# Minibinder variants against the chloroplastic ATP synthase epsilon chain

The surface covered by the binder consisted mainly of strands and adjoining loops of the chloroplastic ATP synthase epsilon chain from Cryptophyceae. The 80-residue minibinder met it with an N-terminal loop and helices 1 and 3. All structures were predicted, and all binding outcomes were computed from them rather than measured.

Target sequence: MALHINIIAPDRTVWDANAEEVILPSSTGQLGILRGHAPLLTALDIGVMRVRIEKDWTPIVLMGGFAEVENDELTILVNGAEEGSKINKDEAEKELEEMTMRFNEATSSKERIQATQNLRKARARVQAASA

Starting binder: RRRWRVGEPATPEERKDVAALMRRIYRALARFFGLDEDLINNVPDEPEPLMAFYMRQVPKIARRQREQARREGRGGRRRR

Structure prediction before any mutation:
């Protein structure tokens, strides 16, 4: 049987799909999940999740969160998610340039933390748009 | 391939279910990573503040995982 994937954001309706494989942006690196995976709980970084249905991979930007795997059910709780096909590549590249500049300009600890998160988001969006 | 349901806000029932799920998952994470399970008790029972709380926990968990990996992979140094 396939993995059942549920992506849940606090302000939007759920998204679900059946897939053969998922690669998650775990806090310790890329984490691959197939049917039959042992129970798992993990934090997710801001990054790109990749979902395979048959031979096709779909990139999804995740804005950080948590994932739970149990009984071939993958539940992803995220602050936000954006499917790569909905991202305008040119706009994402411009955003990355802007966030890089703001990261280089950050001086306080608060500014650096926010700029780092914004830069990670911008990088993930470019990666997902470039498929 | 699946599509996002565009423009539909979560129903009140879905919001309650998400909040309950967030509390359950946090308590499991806290037990597994040795964090304080009770911190989430002070968070309003709504998805948005619960998610903000979650996002504050992510760096703590990532740091613990990286610190464990570093100790296991370092050039032979060990705690005694």
């Amino acid at each position: 049987m396939a993995l059942h994937i549920n992506i849940i954001a606090p302000d939007r309706t759920v998204w679900d799909a059946n897939a053969e494989e998922v690669i998650l942006p775990s806090s310790t690196g890329q984490l691959g999940i197939l049917r039959g995976h042992a129970p798992l709980l993990t934090a997710l970084d801001i990054g790109v999740m990749r979902v395979r249905i048959e031979k096709d991979w779909t990139p999804i930007v995740l804005m950080g969160g948590f994932a739970e795997v149990e009984n071939d059910e993958l539940t992803i709780l995220v602050n936000g998610a954006e499917e790569g096909s909905k991202i305008n590549k040119d706009e994402a590249e411009k955003e990355l340039e802007e966030m890089t500049m703001r990261f280089n300009e950050a001086t306080s600890s608060k500014e650096r933390i926010q700029a780092t998160q914004n830069l990670r988001k911008a990088r993930a969006r470019v990666q997902a748009a470039s498929a | 391939r699946r599509r996002w349901r565009v423009g539909e806000p979560a129903t009140p029932e879905e919001r309650k279910d998400v909040a309950a799920l967030m509390r359950r998952i946090y308590r499991a994470l806290a037990r597994f990573f040795g964090l304080d399970e009770d911190l989430i008790n002070n968070v309003p029972d709504e998805p948005e503040p619960l998610m903000a709380f979650y996002m504050r926990q992510v760096p703590k968990i990532a740091r613990r995982q990286r610190e464990q990996a570093r100790r296991e992979g370092r050039g032979g140094r060990r705690r005694r």

Each variant was made from and compared with the reference, the best design up to that point, initially the starting binder. Edited positions are always the binder's.

## The two helices and the N-terminal loop

In L21G+R66E, the original leucine had lightly touched target I8, T75 and L77, and the arginine had grazed target S27. The predicted effect on binding was negative. The variant could not be placed reliably. Glycine may have removed nonpolar surface and loosened helix 1, but neither edit was tested alone.

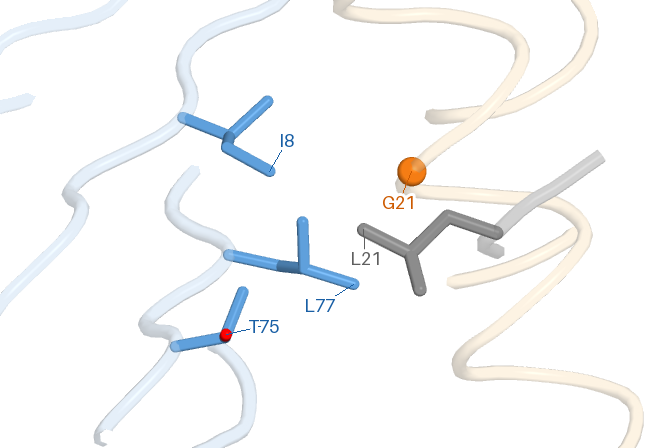
L21G beside target I8, T75 and L77, with the old side chain gray, the new one orange and target residues blue. Only one of the repeated predictions is pictured each time, with dashes for its possible hydrogen bonds; a bond that most other predictions lack is treated as absent in the text.

W4H+Q65T replaced a tryptophan resting on target W15 and a glutamine hydrogen-bonded to target S27. What the pair did, in the model, was reduce binding. No dependable pose emerged. Either smaller side chain might have fallen short of its partner.

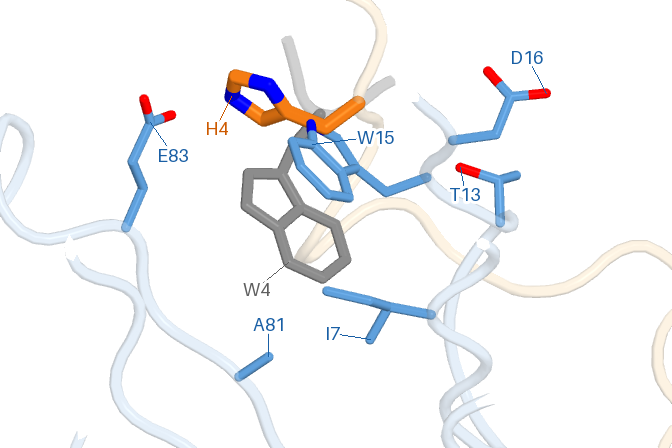
W4H laid onto the earlier pose, near target T13, W15 and D16.

M51D changed a helix 3 methionine nestled against target P10, L77, V78 and N79. The binder was predicted to be far looser than the reference. Its placement was uncertain, probably because a short, charged side chain is costly to bury in this largely nonpolar site.

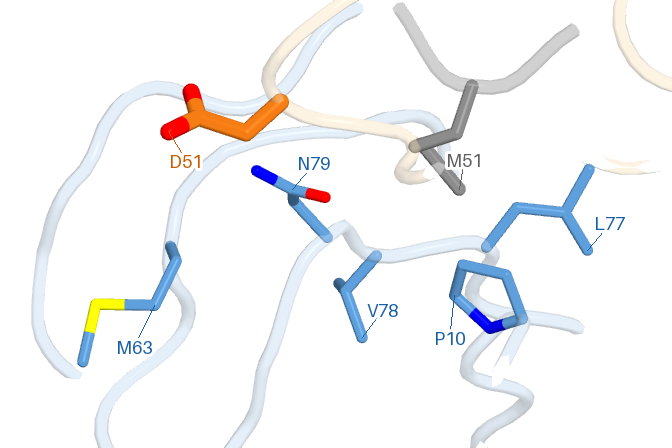
M51D laid onto the earlier pose, near target P10, L77, V78 and N79.

A10Y enlarged a loop alanine that had only brushed target D11, R12 and T13. Once it was in the sequence, predicted affinity was much higher, and the variant became the reference. The tyrosine lay against target P10 through T13 and hydrogen-bonded to the backbone of A9, R12 and T13, while its own backbone paired with that of D11. Binder G7 gained a backbone bond to target T13, binder V6 reached target D16, and binder W4 shifted from target W15 to T13, although binder E48 eased off target P10. The large ring with its polar tip plausibly anchored the whole loop.

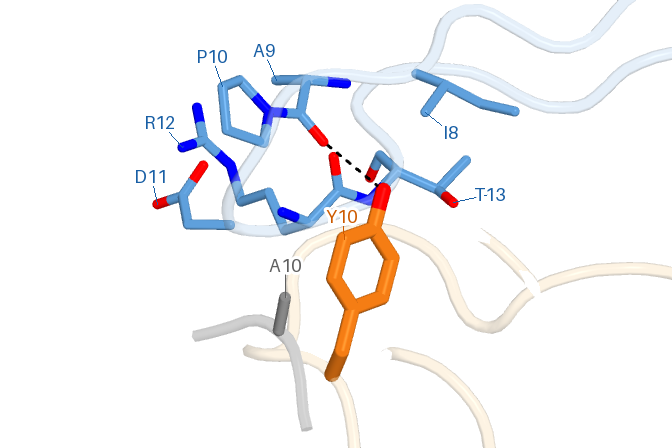
A10Y beside target I8 through T13.

## The F66 face and the loop edge

L29F+E48I altered a helix 1 leucine lying on target L41 and F66 and a helix 3 glutamate grazing target P10. In the prediction, the binder performed like the reference, which was retained. The phenylalanine added target T42 and the isoleucine settled onto P10, without evident benefit.

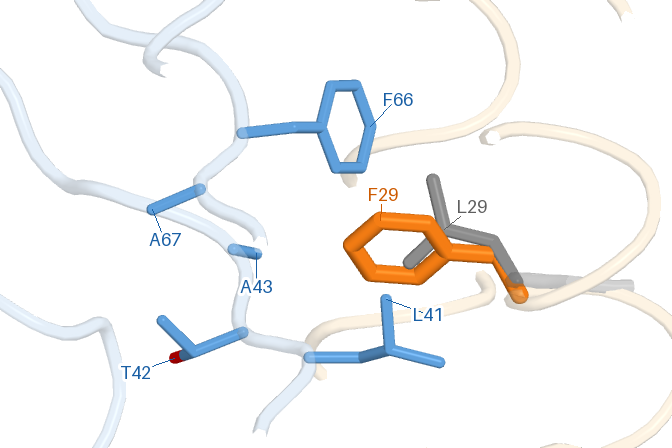
L29F near target L41, T42 and F66.

Y54M replaced a helix 3 tyrosine seated on target F66 and L77. Its computed effect on binding was positive, and it was carried forward. Methionine kept both partners and binder M51 gained target F66, while binder W4 and I25 lost target T13 and T75, respectively. A flexible, nonpolar chain may have fitted this hydrophobic patch better than a rigid phenol.

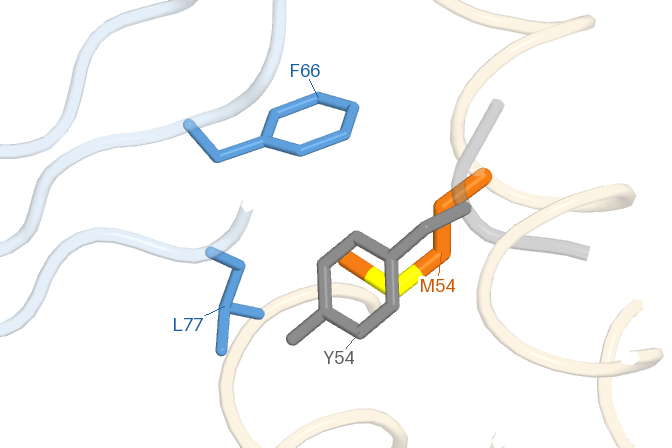
Y54M beside target F66 and L77.

E8D shortened a loop glutamate in marginal contact with target D11 and R12. What it did was leave predicted binding as it was, and it was not kept. Aspartate preserved the charge and stayed equally peripheral, though binder W4 regained target T13 and binder M55 reached target F66.

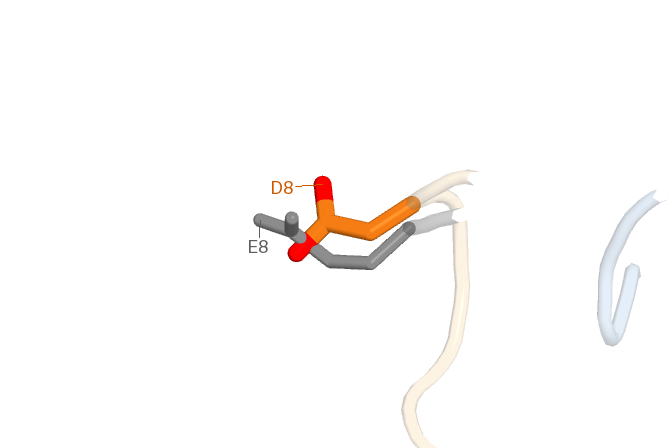
E8D, with no target residue close enough to draw.

V58H+I61V changed two helix 3 residues that both leaned on target F66. The binder was predicted to be tighter than the reference and replaced it. Both positions retained F66, and the histidine also reached target A43 and G65 and hydrogen-bonded to the L44 backbone. Among other shifts, binder F32 gained target L41 and binder M51 lost target F66. Broader coverage from position 58 was a possible cause, but the edits were not separated.

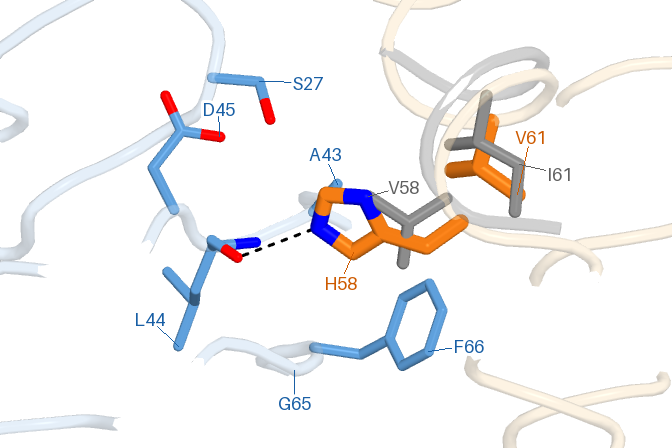
V58H+I61V near target A43, L44, G65 and F66.

H58L then removed that histidine, with its bond to target L44. With leucine in the sequence, expected affinity was about unchanged, so histidine stayed. Leucine covered target A43, G64, G65 and F66, suggesting that nonpolar filling could stand in for the hydrogen bond.

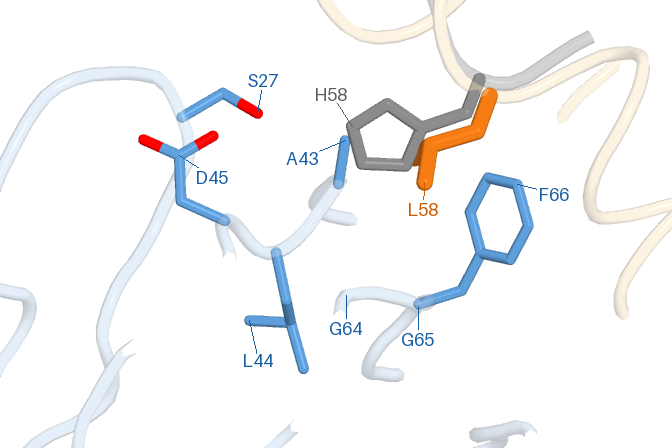
H58L near target A43, L44, G64, G65 and F66.

## The rim and the P10 loop

R23K exchanged a helix 1 arginine that had no persistent target partner. As modelled, the binder matched the reference, and the edit was dropped. Lysine kept the charge and likewise made no lasting contact.

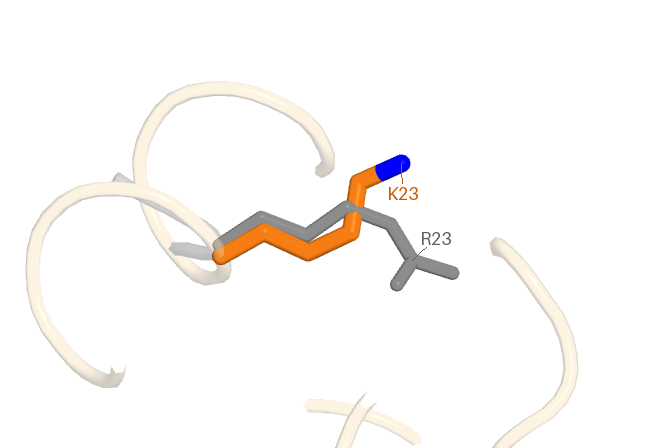
R23K, with no target residue within drawing range.

P9H replaced a loop proline that skimmed target D11 and R12. The predicted effect on binding was neutral, and proline was retained. Histidine lay against D11 and hydrogen-bonded to its backbone; the contacts did not explain why this brought no gain.

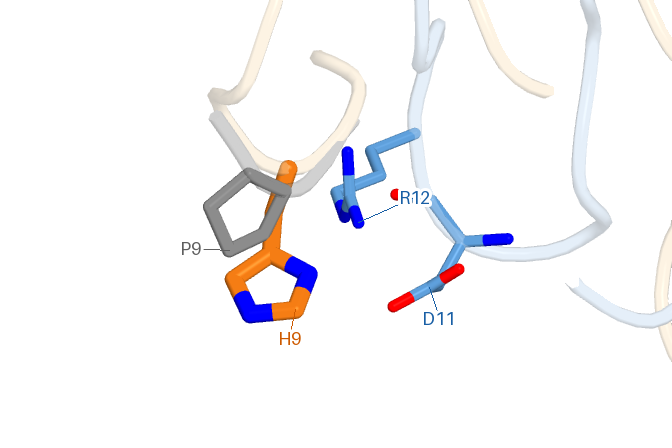
P9H beside target D11 and R12.

E48S trimmed the glutamate at the edge of target P10. It essentially left computed binding as it was and was not adopted. Serine touched P10 just as lightly. Together with the earlier isoleucine, this suggested a permissive position.

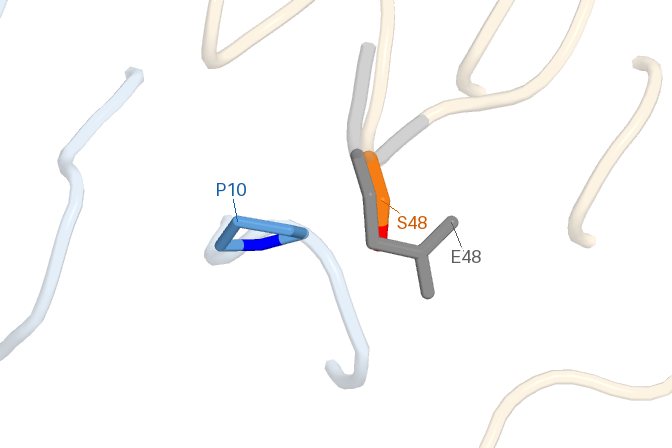
E48S beside target P10.

L29F, now alone, replaced the leucine on target L41 and F66. The binder was predicted to be on par with the reference, which stood. The ring again added target T42, perhaps offset by binder I25 losing target E68 and binder M55 losing target N79.

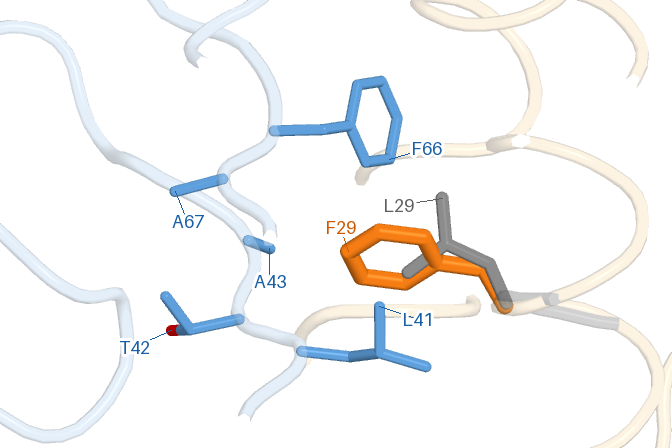
L29F near target L41, T42, A43 and F66.

P47K replaced a helix 3 proline set against target P10. Once lysine was in place, predicted affinity was lower. The lysine found no stable partner, and binder V18 lost target I8. The compact proline ring probably supplied a nonpolar fit that a long, charged chain could not.

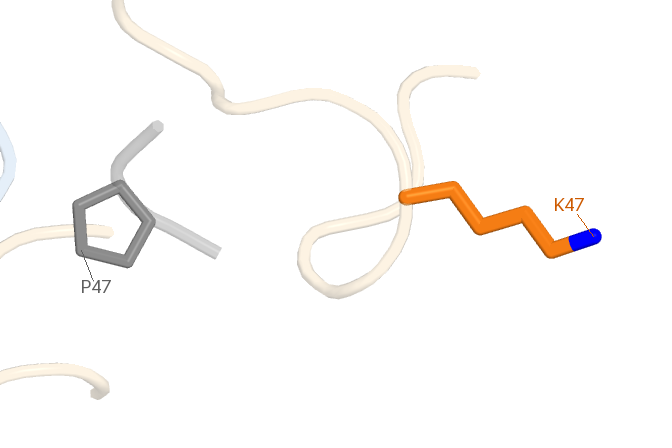
P47K, with the old binder laid onto the new pose and no target residue close enough to draw.

## Helix 3 along the S27 and G64 loops

V61I+Q65E altered a valine on target F66 and a glutamine that contacted target T28 and hydrogen-bonded to S26, T42 and the A43 backbone. Assessed computationally, the binder performed like the reference, and neither edit was kept. Isoleucine held F66, and glutamate made a similar network with S27 in place of S26, which may explain the tolerance.

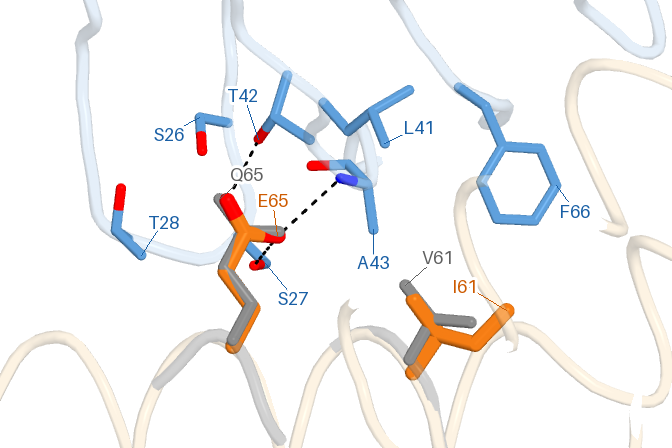
V61I+Q65E near target S26, S27, T28, T42, A43 and F66.

M55Y replaced a methionine spanning target G64 and N79. The modelled effect on binding was neutral, and methionine remained. Tyrosine kept both partners and added target G65, but binder H58 lost its packing there, so coverage may merely have been redistributed.

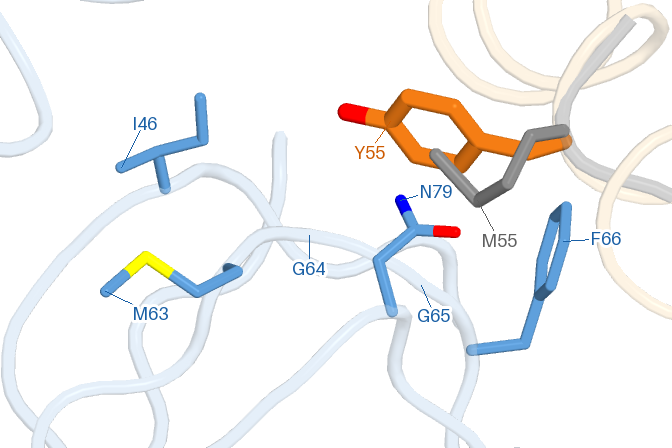
M55Y near target G64, G65 and N79.

R1Q+M55H changed the same methionine and the N-terminal arginine, which had grazed target E73. What the pair did was leave predicted binding about where it was, and it was set aside. Glutamine brushed target H4 and D16, and histidine only skimmed N79, suggesting that close packing at position 55 was dispensable.

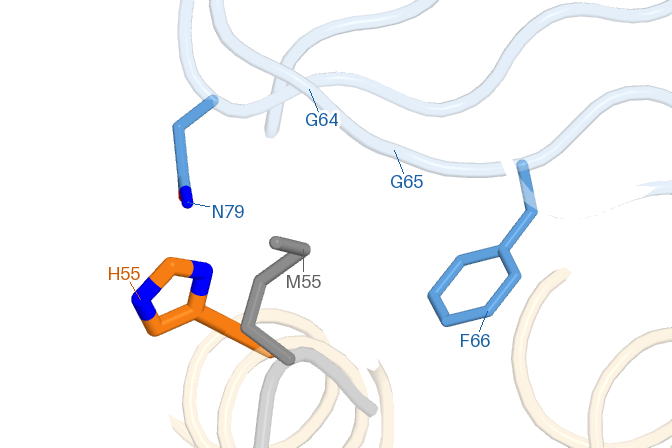
M55H near target G64, G65, F66 and N79.

A69L enlarged an alanine in slight contact with target T28. The binder was expected to bind on par with the reference, which was retained. Leucine rested on T28 while binder Q65 lost its hydrogen bond to target S26, possibly an even trade.

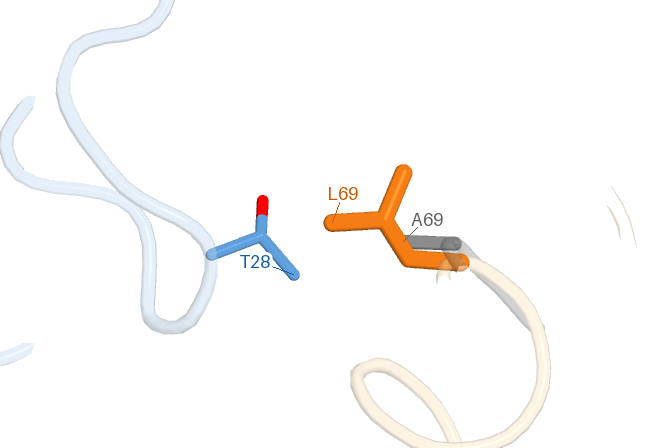
A69L beside target T28.

## The interface as a whole

The best design carried A10Y+Y54M+V58H+I61V and was predicted to bind far better than the start, with a confidently modelled interface.

Final binder: RRRWRVGEPYTPEERKDVAALMRRIYRALARFFGLDEDLINNVPDEPEPLMAFMMRQHPKVARRQREQARREGRGGRRRR

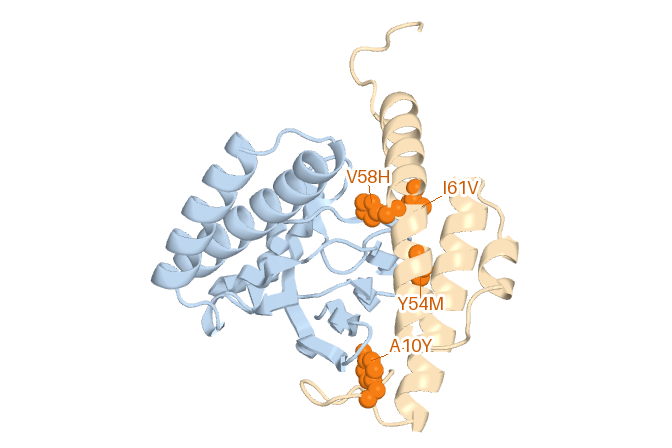
The final complex, with the target pale blue, the binder pale orange and side chains that differ from the start as orange spheres.

The predictions favored, above all, tyrosine at binder position 10, combining packing with hydrogen bonds to the target backbone between A9 and T13. They also favored nonpolar side chains at the center: binder P47 and M51 on target P10, and a flexible M54 on target F66 and L77. At binder position 58, histidine or leucine reaching target A43 and G65 served about equally well. Binder W4, L21 and a long polar residue at 65 appeared worth preserving, although they were changed only in paired edits.

The predictions disfavored aspartate at position 51 most strongly, and also lysine at 47, L21G+R66E and W4H+Q65T. Extra contacts from binder positions 9, 29, 48, 55 and 69 brought no predicted advantage.